The starting design is a nanobody aimed at a RelE/ParE family toxin from a type II toxin-antitoxin system of Bacteroidota, and it has no dependable modelled position on that target. Every structure and binding outcome here is a prediction, so experiments might tell a different story.

Target sequence: MEYEIILHPEAEKEYLKACVWYEKKVVGLGHRFKNAVLEQLQLIKEKPEHYPVKKRNYRESNVDIFPYLVVYKVNKERGFIYIVSIFHTSKNPKKKYRT

Starting nanobody: QVQLQESGGGLVQAGDSLRLSCTTSGSSLINYAMGWFRQAPGEEREFGASIGRLGLTYYADSVKGRFTISRDNAKNTVYLQMNSLKAEDTAVYYCAAVRSYSLTKLESYRYWGQGTQVTVSS

The predicted pose of the binder on its target:
């Protein structure tokens, strides 16, 4: 069964803000960040239970090269993967898990 | 309100390739997840492919590996590249748009184009 990725609205805002921030630092870096996140989301979609559970039902997957984590939950019954956060690793870890 | 216009349909032979385009107007493509659905004569409209706002793609099993959906937000255009076409791919192809999740289900899509005919002769 193919899972569908659903982004929490705040996770989408985090992602878009990061894309803009990186692009301002170096032309093209925002696009590289976008591609890295999309590649990781694709891997999660293909093998949602590959990454270990870190806390309760949350799983964490690194975004290659960048200091970001994709924090997500899997709903096997409905076939959804809910992206809770695209989280910068230097920020307060208590803010990873939103409801 | 977004308006959708398909183009690129036509008559081709089995094994050929064809690229469909869907142009959005009235609203920016960046705001939408987009899908391609198809309907053969006497059949119900069925899911073909979809692409989310972030670029993640989903495909029906019958087209996976042969069809590729893509989006160019700057041109307000979504494409469906159809390779290795078969007679059973003959259908009217519809472009559709949605703002929310559930990108593979017909009932999720609010905005529809008028369709473009693809006919694959054997």
């Amino acid at each position: 069964m193919e899972y569908e990725i659903i982004l929490h609205p705040e996770a989408e805002k985090e992602y878009l803000k990061a894309c803009v921030w990186y692009e301002k630092k170096v032309v093209g870096l925002g696009h590289r960040f976008k591609n890295a996140v999309l590649e990781q989301l694709q891997l999660i979609k293909e093998k949602p239970e590959h990454y270990p559970v870190k806390k309760r039902n949350y799983r964490e997957s690194n975004v290659d090269i960048f200091p970001y984590l994709v924090v997500y939950k899997v709903n096997k019954e409905r076939g959804f993967i809910y992206i809770v956060s695209i989280f910068h690793t230097s920020k307060n870890p208590k803010k990873k898990y939103r409801t | 309100q977004v308006q959708l216009q398909e183009s690129g349909g036509g008559l081709v032979q089995a094994g050929d390739s064809l690229r469909l385009s869907c142009t959005t107007s009235g609203s920016s493509l960046i705001n939408y997840a987009m899908g391609w659905f198809r309907q053969a004569p006497g059949e119900e409209r069925e899911f073909g492919a979809s692409i989310g706002r972030l670029g993640l793609t989903y495909y029906a099993d019958s087209v996976k590996g042969r069809f590729t959906i893509s989006r160019d937000n700057a041109k307000n255009t979504v494409y469906l590249q159809m390779n290795s076409l078969k007679a059973e791919d003959t259908a009217v192809y519809y472009c559709a748009a949605v703002r929310s999740y559930s990108l593979t289900k017909l009932e999720s899509y609010r905005y529809w184009g008028q369709g473009t005919q693809v006919t694959v002769s054997s």

Numbering runs sequentially along each chain, with no antibody scheme. Each mutant is made from, and compared with, the best design so far, called the template.

Is the L54I+T104Y mutant predicted to bind worse than the start? No, better, and it becomes the template. The binder now has a defined pose. Its Ile54, in CDR2, lies against the target's Leu7, Tyr15 and Leu38, a greasy patch suited to a hydrocarbon side chain. Its Tyr104, in CDR3, meets the target's Met1 and Glu4. Either edit could be responsible.

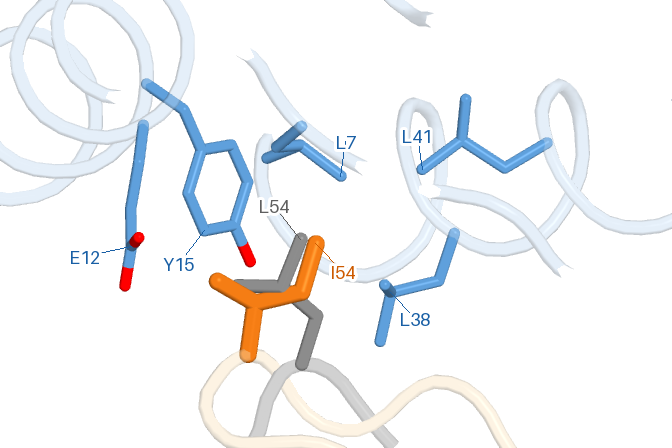
L54I beside the target's Leu7, Tyr15 and Leu38, with the old side chain gray, the new one orange and target residues blue. The close-ups each come from a single predicted structure, whose polar contacts are dashed; a bond that most other predictions lack is treated as absent in the text.

True or false: L56M+S102R costs the binder some predicted binding. False; it gains, and both edits carry forward. In CDR2, Leu56 touched only the target's Ile5, whereas the longer, flexible Met56 also reaches Leu38, Leu41 and Lys45 on a helix. In CDR3, Arg102 keeps serine's backbone hydrogen bond to the target's Glu4 and adds contact with Phe80. The wider packing plausibly outweighs bringing a positive charge near the target's Arg78 and losing the binder's Leu103 packing against Glu4.

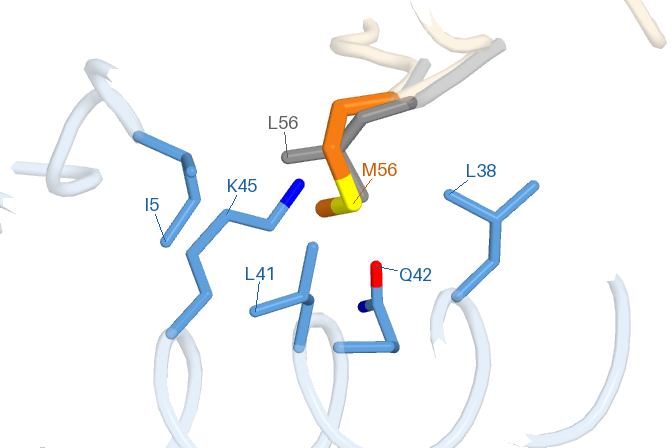
L56M with the target's Ile5, Leu38, Leu41 and Lys45.

Would one expect I54L+R102D to bind less well than the template? Yes, far weaker binding is predicted, with no reliable pose. Leucine branches differently from isoleucine and may fit the greasy patch less well. Aspartate removes the clash of charges with the target's Arg78 but could repel its Glu4.

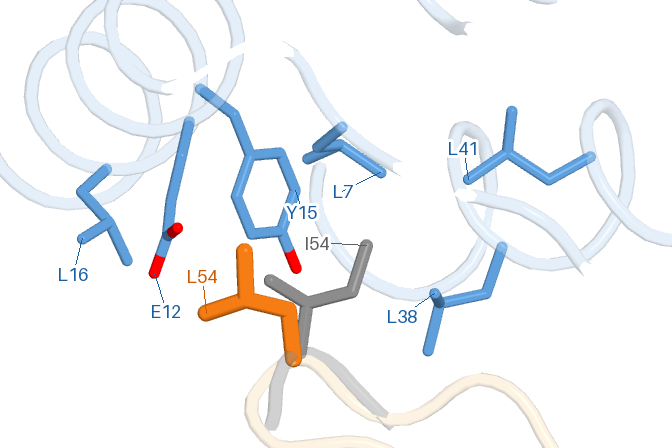
I54L overlaid on the template's pose, near the target's Leu7, Tyr15 and Leu38.

Is M56L+R102V predicted to be the better binder? No, it is far worse and cannot be placed with confidence. Leucine gives up methionine's reach, yet the earlier template docked with Leu56. That design differs from this one only in having serine at 102, which points to valine as a problem.

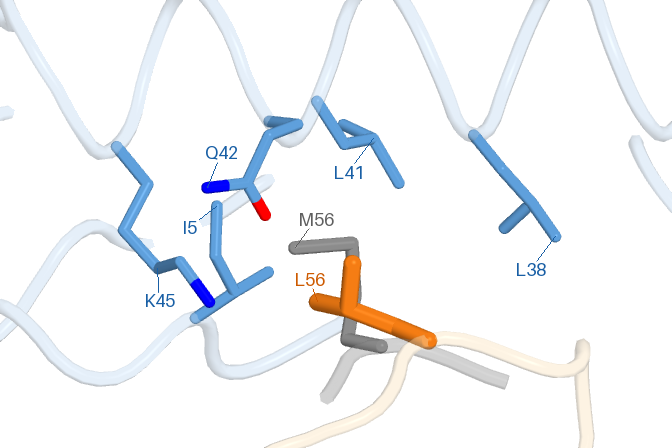
M56L with the target's Ile5, Leu38 and Leu41.

Could I54N+R102E boost predicted affinity? No, it likely cuts it sharply, and the pose dissolves. Asparagine offers a polar amide to the hydrophobic patch that Ile54 covered, while glutamate puts a negative charge near the target's Glu4. Both are plausible liabilities.

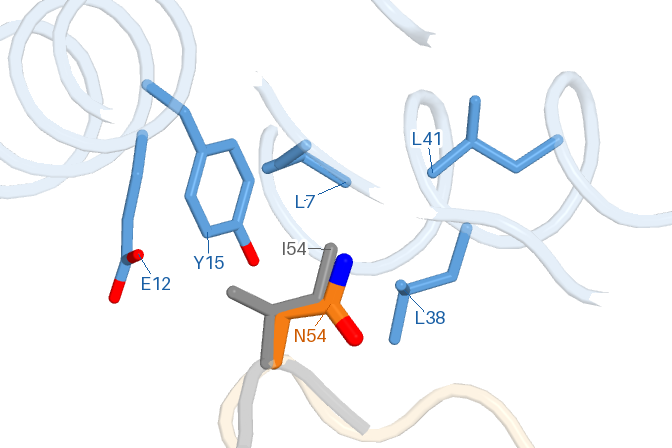
I54N overlaid on the template's pose, near the target's Leu7, Tyr15 and Leu38.

Is R53Q+L103I worse in the model than the template? Yes, far worse, with no settled pose. The binder's Arg53, in CDR2, forms a salt bridge with the target's Glu12 that neutral glutamine cannot make. Leu103 in CDR3 bonds to the target's Glu4 through a backbone hydrogen bond, which isoleucine's branch near the main chain might disturb.

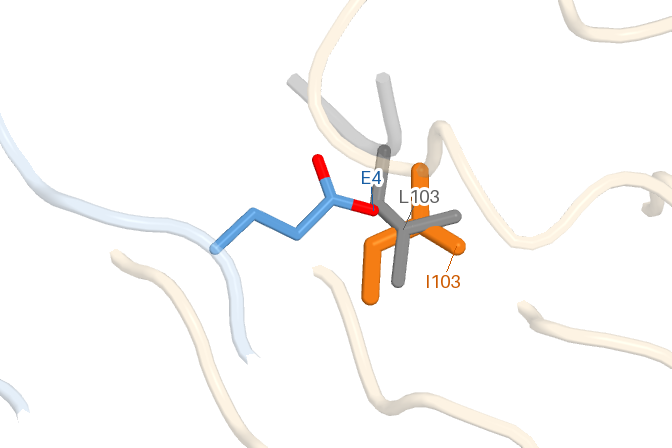
L103I overlaid on the template's pose, beside the target's Glu4.

True or false: Y101L+R102K gives up predicted binding. True, a great deal, and the docking becomes uncertain. The binder's Tyr101, in CDR3, rests on the target's strand residues Ile6 and Phe80. Leucine stays hydrophobic and lysine stays positive, so those properties alone seem insufficient here.

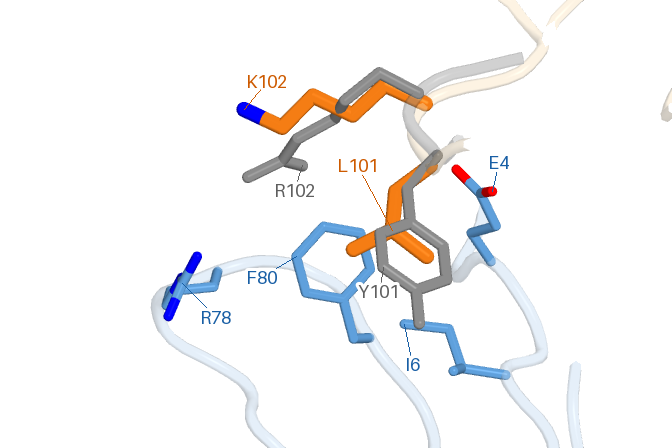
Y101L+R102K with the target's Glu4, Ile6, Arg78 and Phe80.

Should Y101W+R102S be expected to bind less well? Yes, the prediction is weaker, though a pose survives. Trp101 still touches the target's Ile6, Ser102 keeps the backbone bond to Glu4, and the binder's Leu103 regains its packing there. Neither new residue reaches the target's Phe80, which may contribute to the decline.

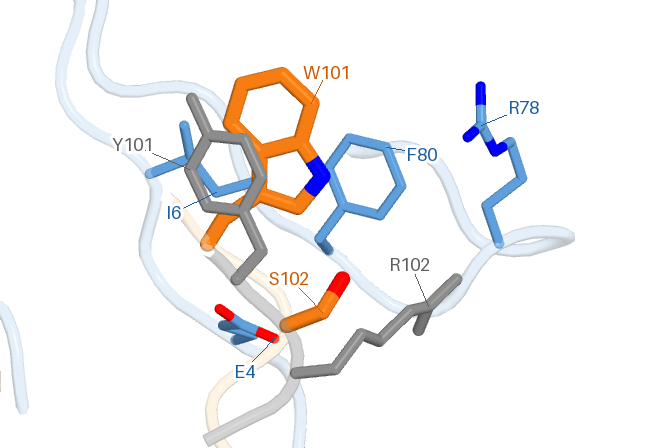
Y101W+R102S with the target's Glu4, Ile6 and Phe80.

Does Y101R+R102I come out as the better predicted binder? No, it is far worse, with no trustworthy placement. Arginine brings a positive charge to the target's Ile6 and Phe80, not far from Arg78. Isoleucine at 102, like valine, branches close to the backbone and may crowd the hydrogen bond to the target's Glu4.

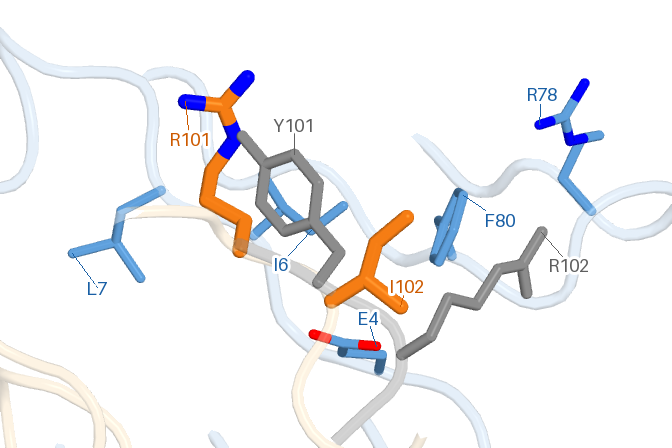
Y101R+R102I with the target's Glu4, Ile6, Arg78 and Phe80.

Could I54R+Y101K strengthen binding in the model? No, it likely weakens it severely, leaving no clear pose. Both edits put charges where the binder covered hydrophobic target surface, at Leu7, Tyr15 and Leu38 for one and Ile6 and Phe80 for the other. Shielding those charges from water is probably costly.

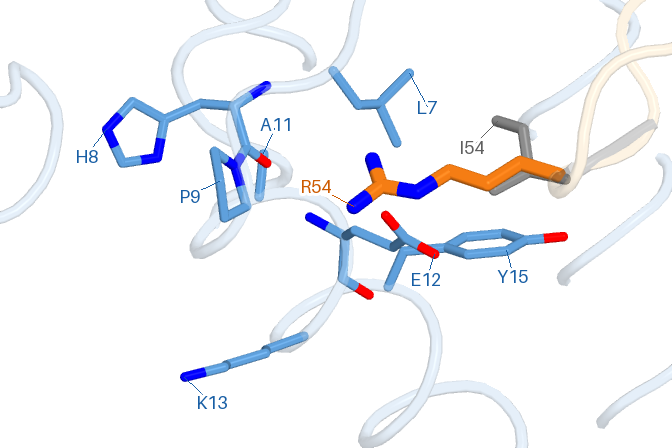
I54R overlaid on the template's pose, near the target's Leu7, Glu12 and Tyr15.

Is I54L+R102Y a poorer predicted binder than the template? Yes, by a wide margin, and its position is unresolved. Tyrosine could in principle pack against the target's Phe80 as arginine does, but any such benefit fails to show alongside Leu54. The two effects cannot be separated.

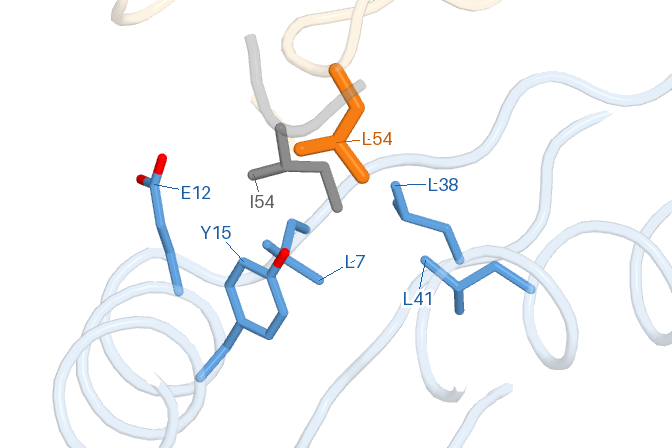
I54L with the target's Leu7, Tyr15 and Leu38.

True or false: T57W+Y58R sacrifices modelled binding. True; the loss is large and the pose goes with it. In CDR2, Thr57 makes a backbone hydrogen bond with the target's Lys45. Tyr58 lies against the target's Glu2, Glu4 and Lys45 and hydrogen-bonds to the backbone of Ile5. Arginine might suit the glutamates but lacks the ring and hydroxyl, and tryptophan may be too bulky next door.

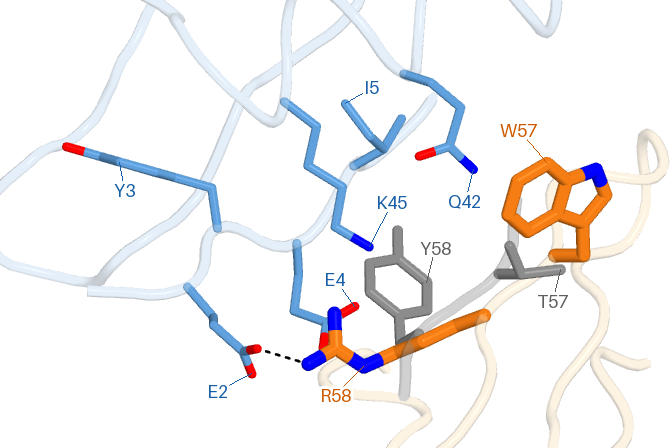
T57W+Y58R with the target's Glu2, Glu4, Ile5 and Lys45.

Would one anticipate weaker binding from Y101E+R102G? No, predicted binding is comparable, and the template stays. Glu101 still contacts the target's Ile6 and Phe80, and Gly102 keeps the backbone bond to Glu4. The binder's Leu103 gains packing on the target's Glu4 while its Tyr58 loses Glu2. In this combination, neither a ring at 101 nor any side chain at 102 is required.

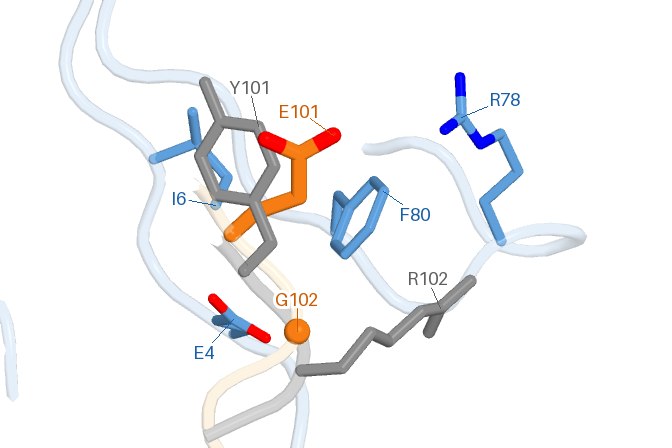
Y101E+R102G with the target's Glu4, Ile6 and Phe80.

Is I54L+Y104T predicted to improve on the template? No, it is worse, although it still docks. Leu54 keeps the target's Leu7 and Tyr15 but loses Leu38. Tyr104 only grazes the target's Glu4 in this template, and threonine does the same, so the lost contact at 54 is the likelier explanation.

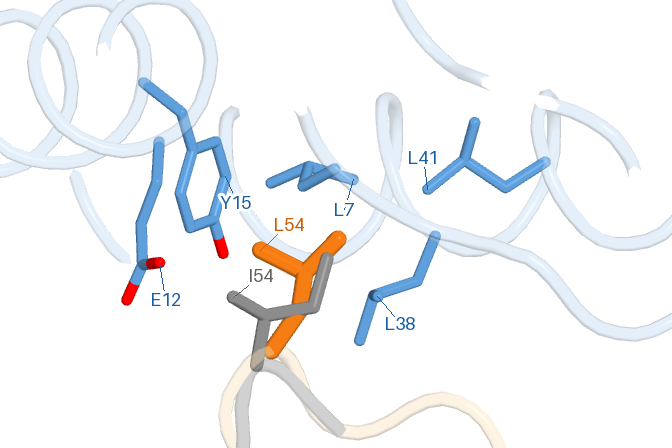
I54L shown against the target's Leu7, Tyr15 and Leu38.

Could R53I+I54L raise the computed affinity? No, it likely falls steeply, and no firm pose emerges. Isoleucine at 53 cannot pair with the target's Glu12, and leucine may loosen the packing beside it. Both replacements of Arg53 have now fared badly, though each came with another edit.

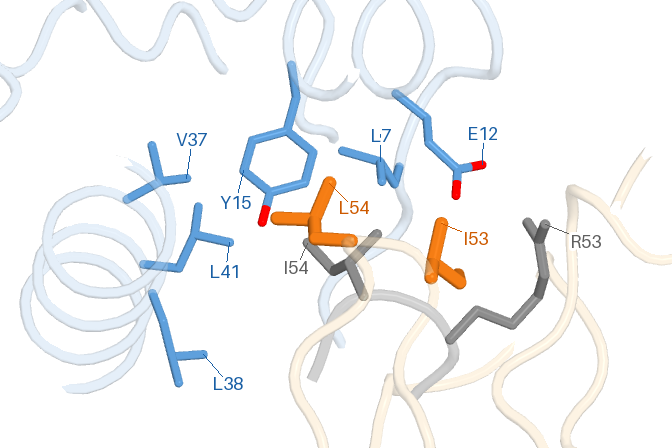
R53I+I54L with the target's Leu7, Glu12, Tyr15 and Leu38.

Is Y101Q+S108N predicted to bind worse than the template? No, better, and it becomes the new template. Gln101 gives up the target's Phe80 but keeps Ile6, and it adds a hydrogen bond to the backbone of Leu7. The binder's Arg102 trades its backbone bond to the target's Glu4 for a salt bridge and packs against Glu4 and Ile6, while its Tyr58 loses Glu2. Position 108 in CDR3 makes no lasting contact before or after, so the new polar bonds are the likelier cause.

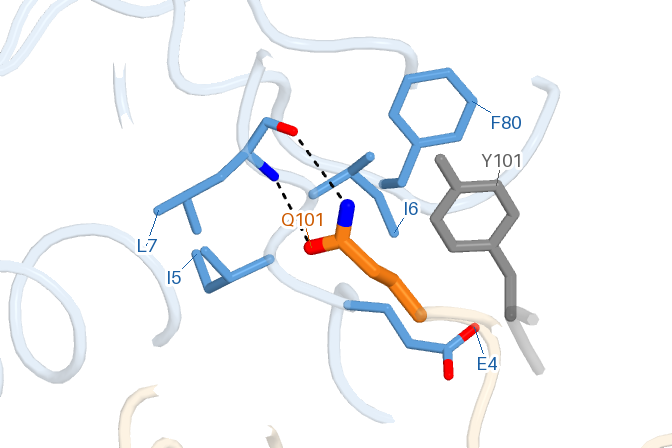
Y101Q with the target's Glu4, Ile6, Leu7 and Phe80.

True or false: I54L+Y58F costs predicted binding. True, heavily, and the model no longer finds a convincing pose. Phenylalanine keeps the ring that lay against the target's Glu4 and Lys45 but lacks a hydroxyl to bond with the Ile5 backbone. Leucine also disturbs a position that here touches the target's Leu7, Glu12, Tyr15 and Leu38, so both may contribute.

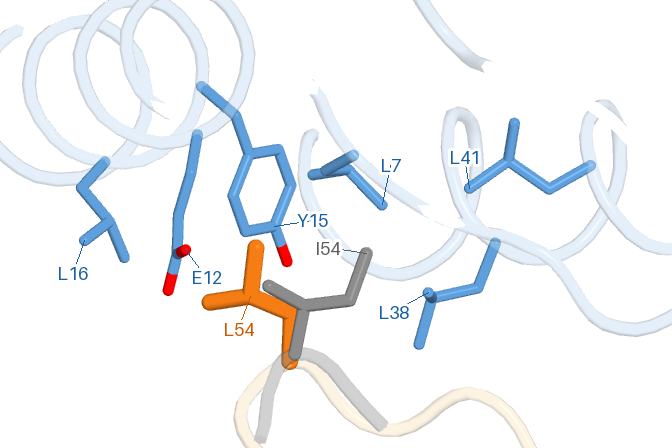
I54L overlaid on the template's pose, near the target's Leu7, Glu12, Tyr15 and Leu38.

Would one expect A33G+L106P to bind less well? No, better binding is predicted, and both edits are kept. Neither position 33 in CDR1 nor 106 in CDR3 touches the target consistently, before or after, so contacts do not explain the gain. Glycine's freedom or proline's rigidity might help the loops take their bound shape.

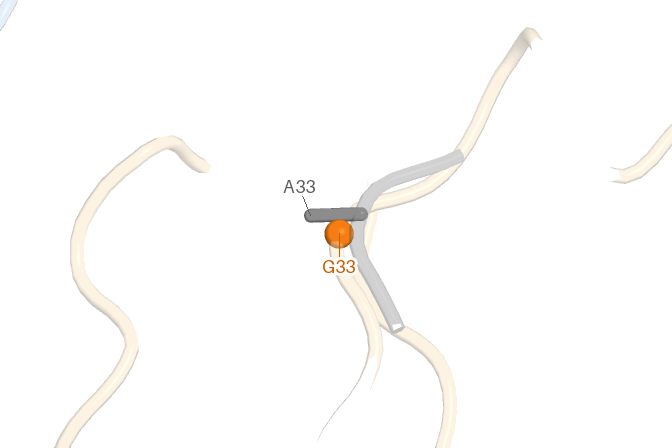
A33G, with no target residue close enough to be drawn.

That mutant is the best design overall, with a confidently modelled interface and far better predicted binding than the start. It carries A33G+L54I+L56M+Y101Q+S102R+T104Y+L106P+S108N.

Final nanobody: QVQLQESGGGLVQAGDSLRLSCTTSGSSLINYGMGWFRQAPGEEREFGASIGRIGMTYYADSVKGRFTISRDNAKNTVYLQMNSLKAEDTAVYYCAAVRSQRLYKPENYRYWGQGTQVTVSS

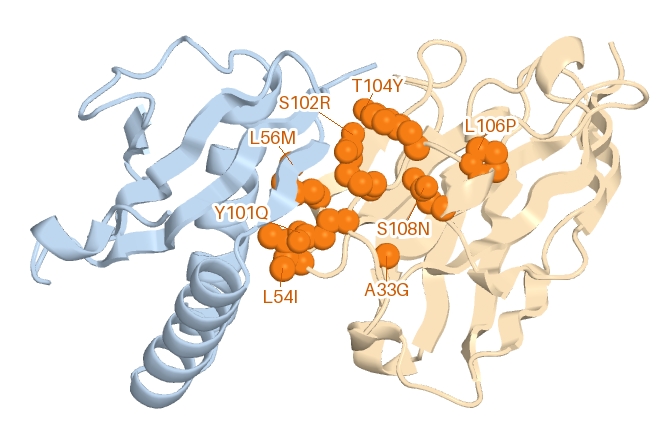
The final complex, with the target pale blue, the binder pale orange and side chains that differ from the start as orange spheres.

The predictions favor a binder that covers the target's hydrophobic patch and hydrogen-bonds along its first strand. In CDR2, that means isoleucine at 54 against the target's Leu7, Tyr15 and Leu38, and a long, flexible methionine at 56 reaching from Ile5 to the helix. Around them, the binder's Arg53 pairs with Glu12, Thr57 makes a backbone bond with Lys45, and Tyr58 bonds to the backbone of Ile5.

In CDR3, the favored residues are a glutamine at 101 that bonds to the target's Leu7 backbone and an arginine at 102 that pairs with Glu4 and bonds to the backbone of Arg78. The binder's Leu103 adds a backbone bond with Glu4, while its Tyr104 and framework Phe47 cover the target's N-terminal end.

The predictions discourage leucine, polar or charged residues at 54, positive charge at 101, and acidic or beta-branched residues at 102, as well as losing Arg53's charge or Tyr58's hydroxyl. Because the edits came in pairs, these are leanings, with little evidence for any one residue alone.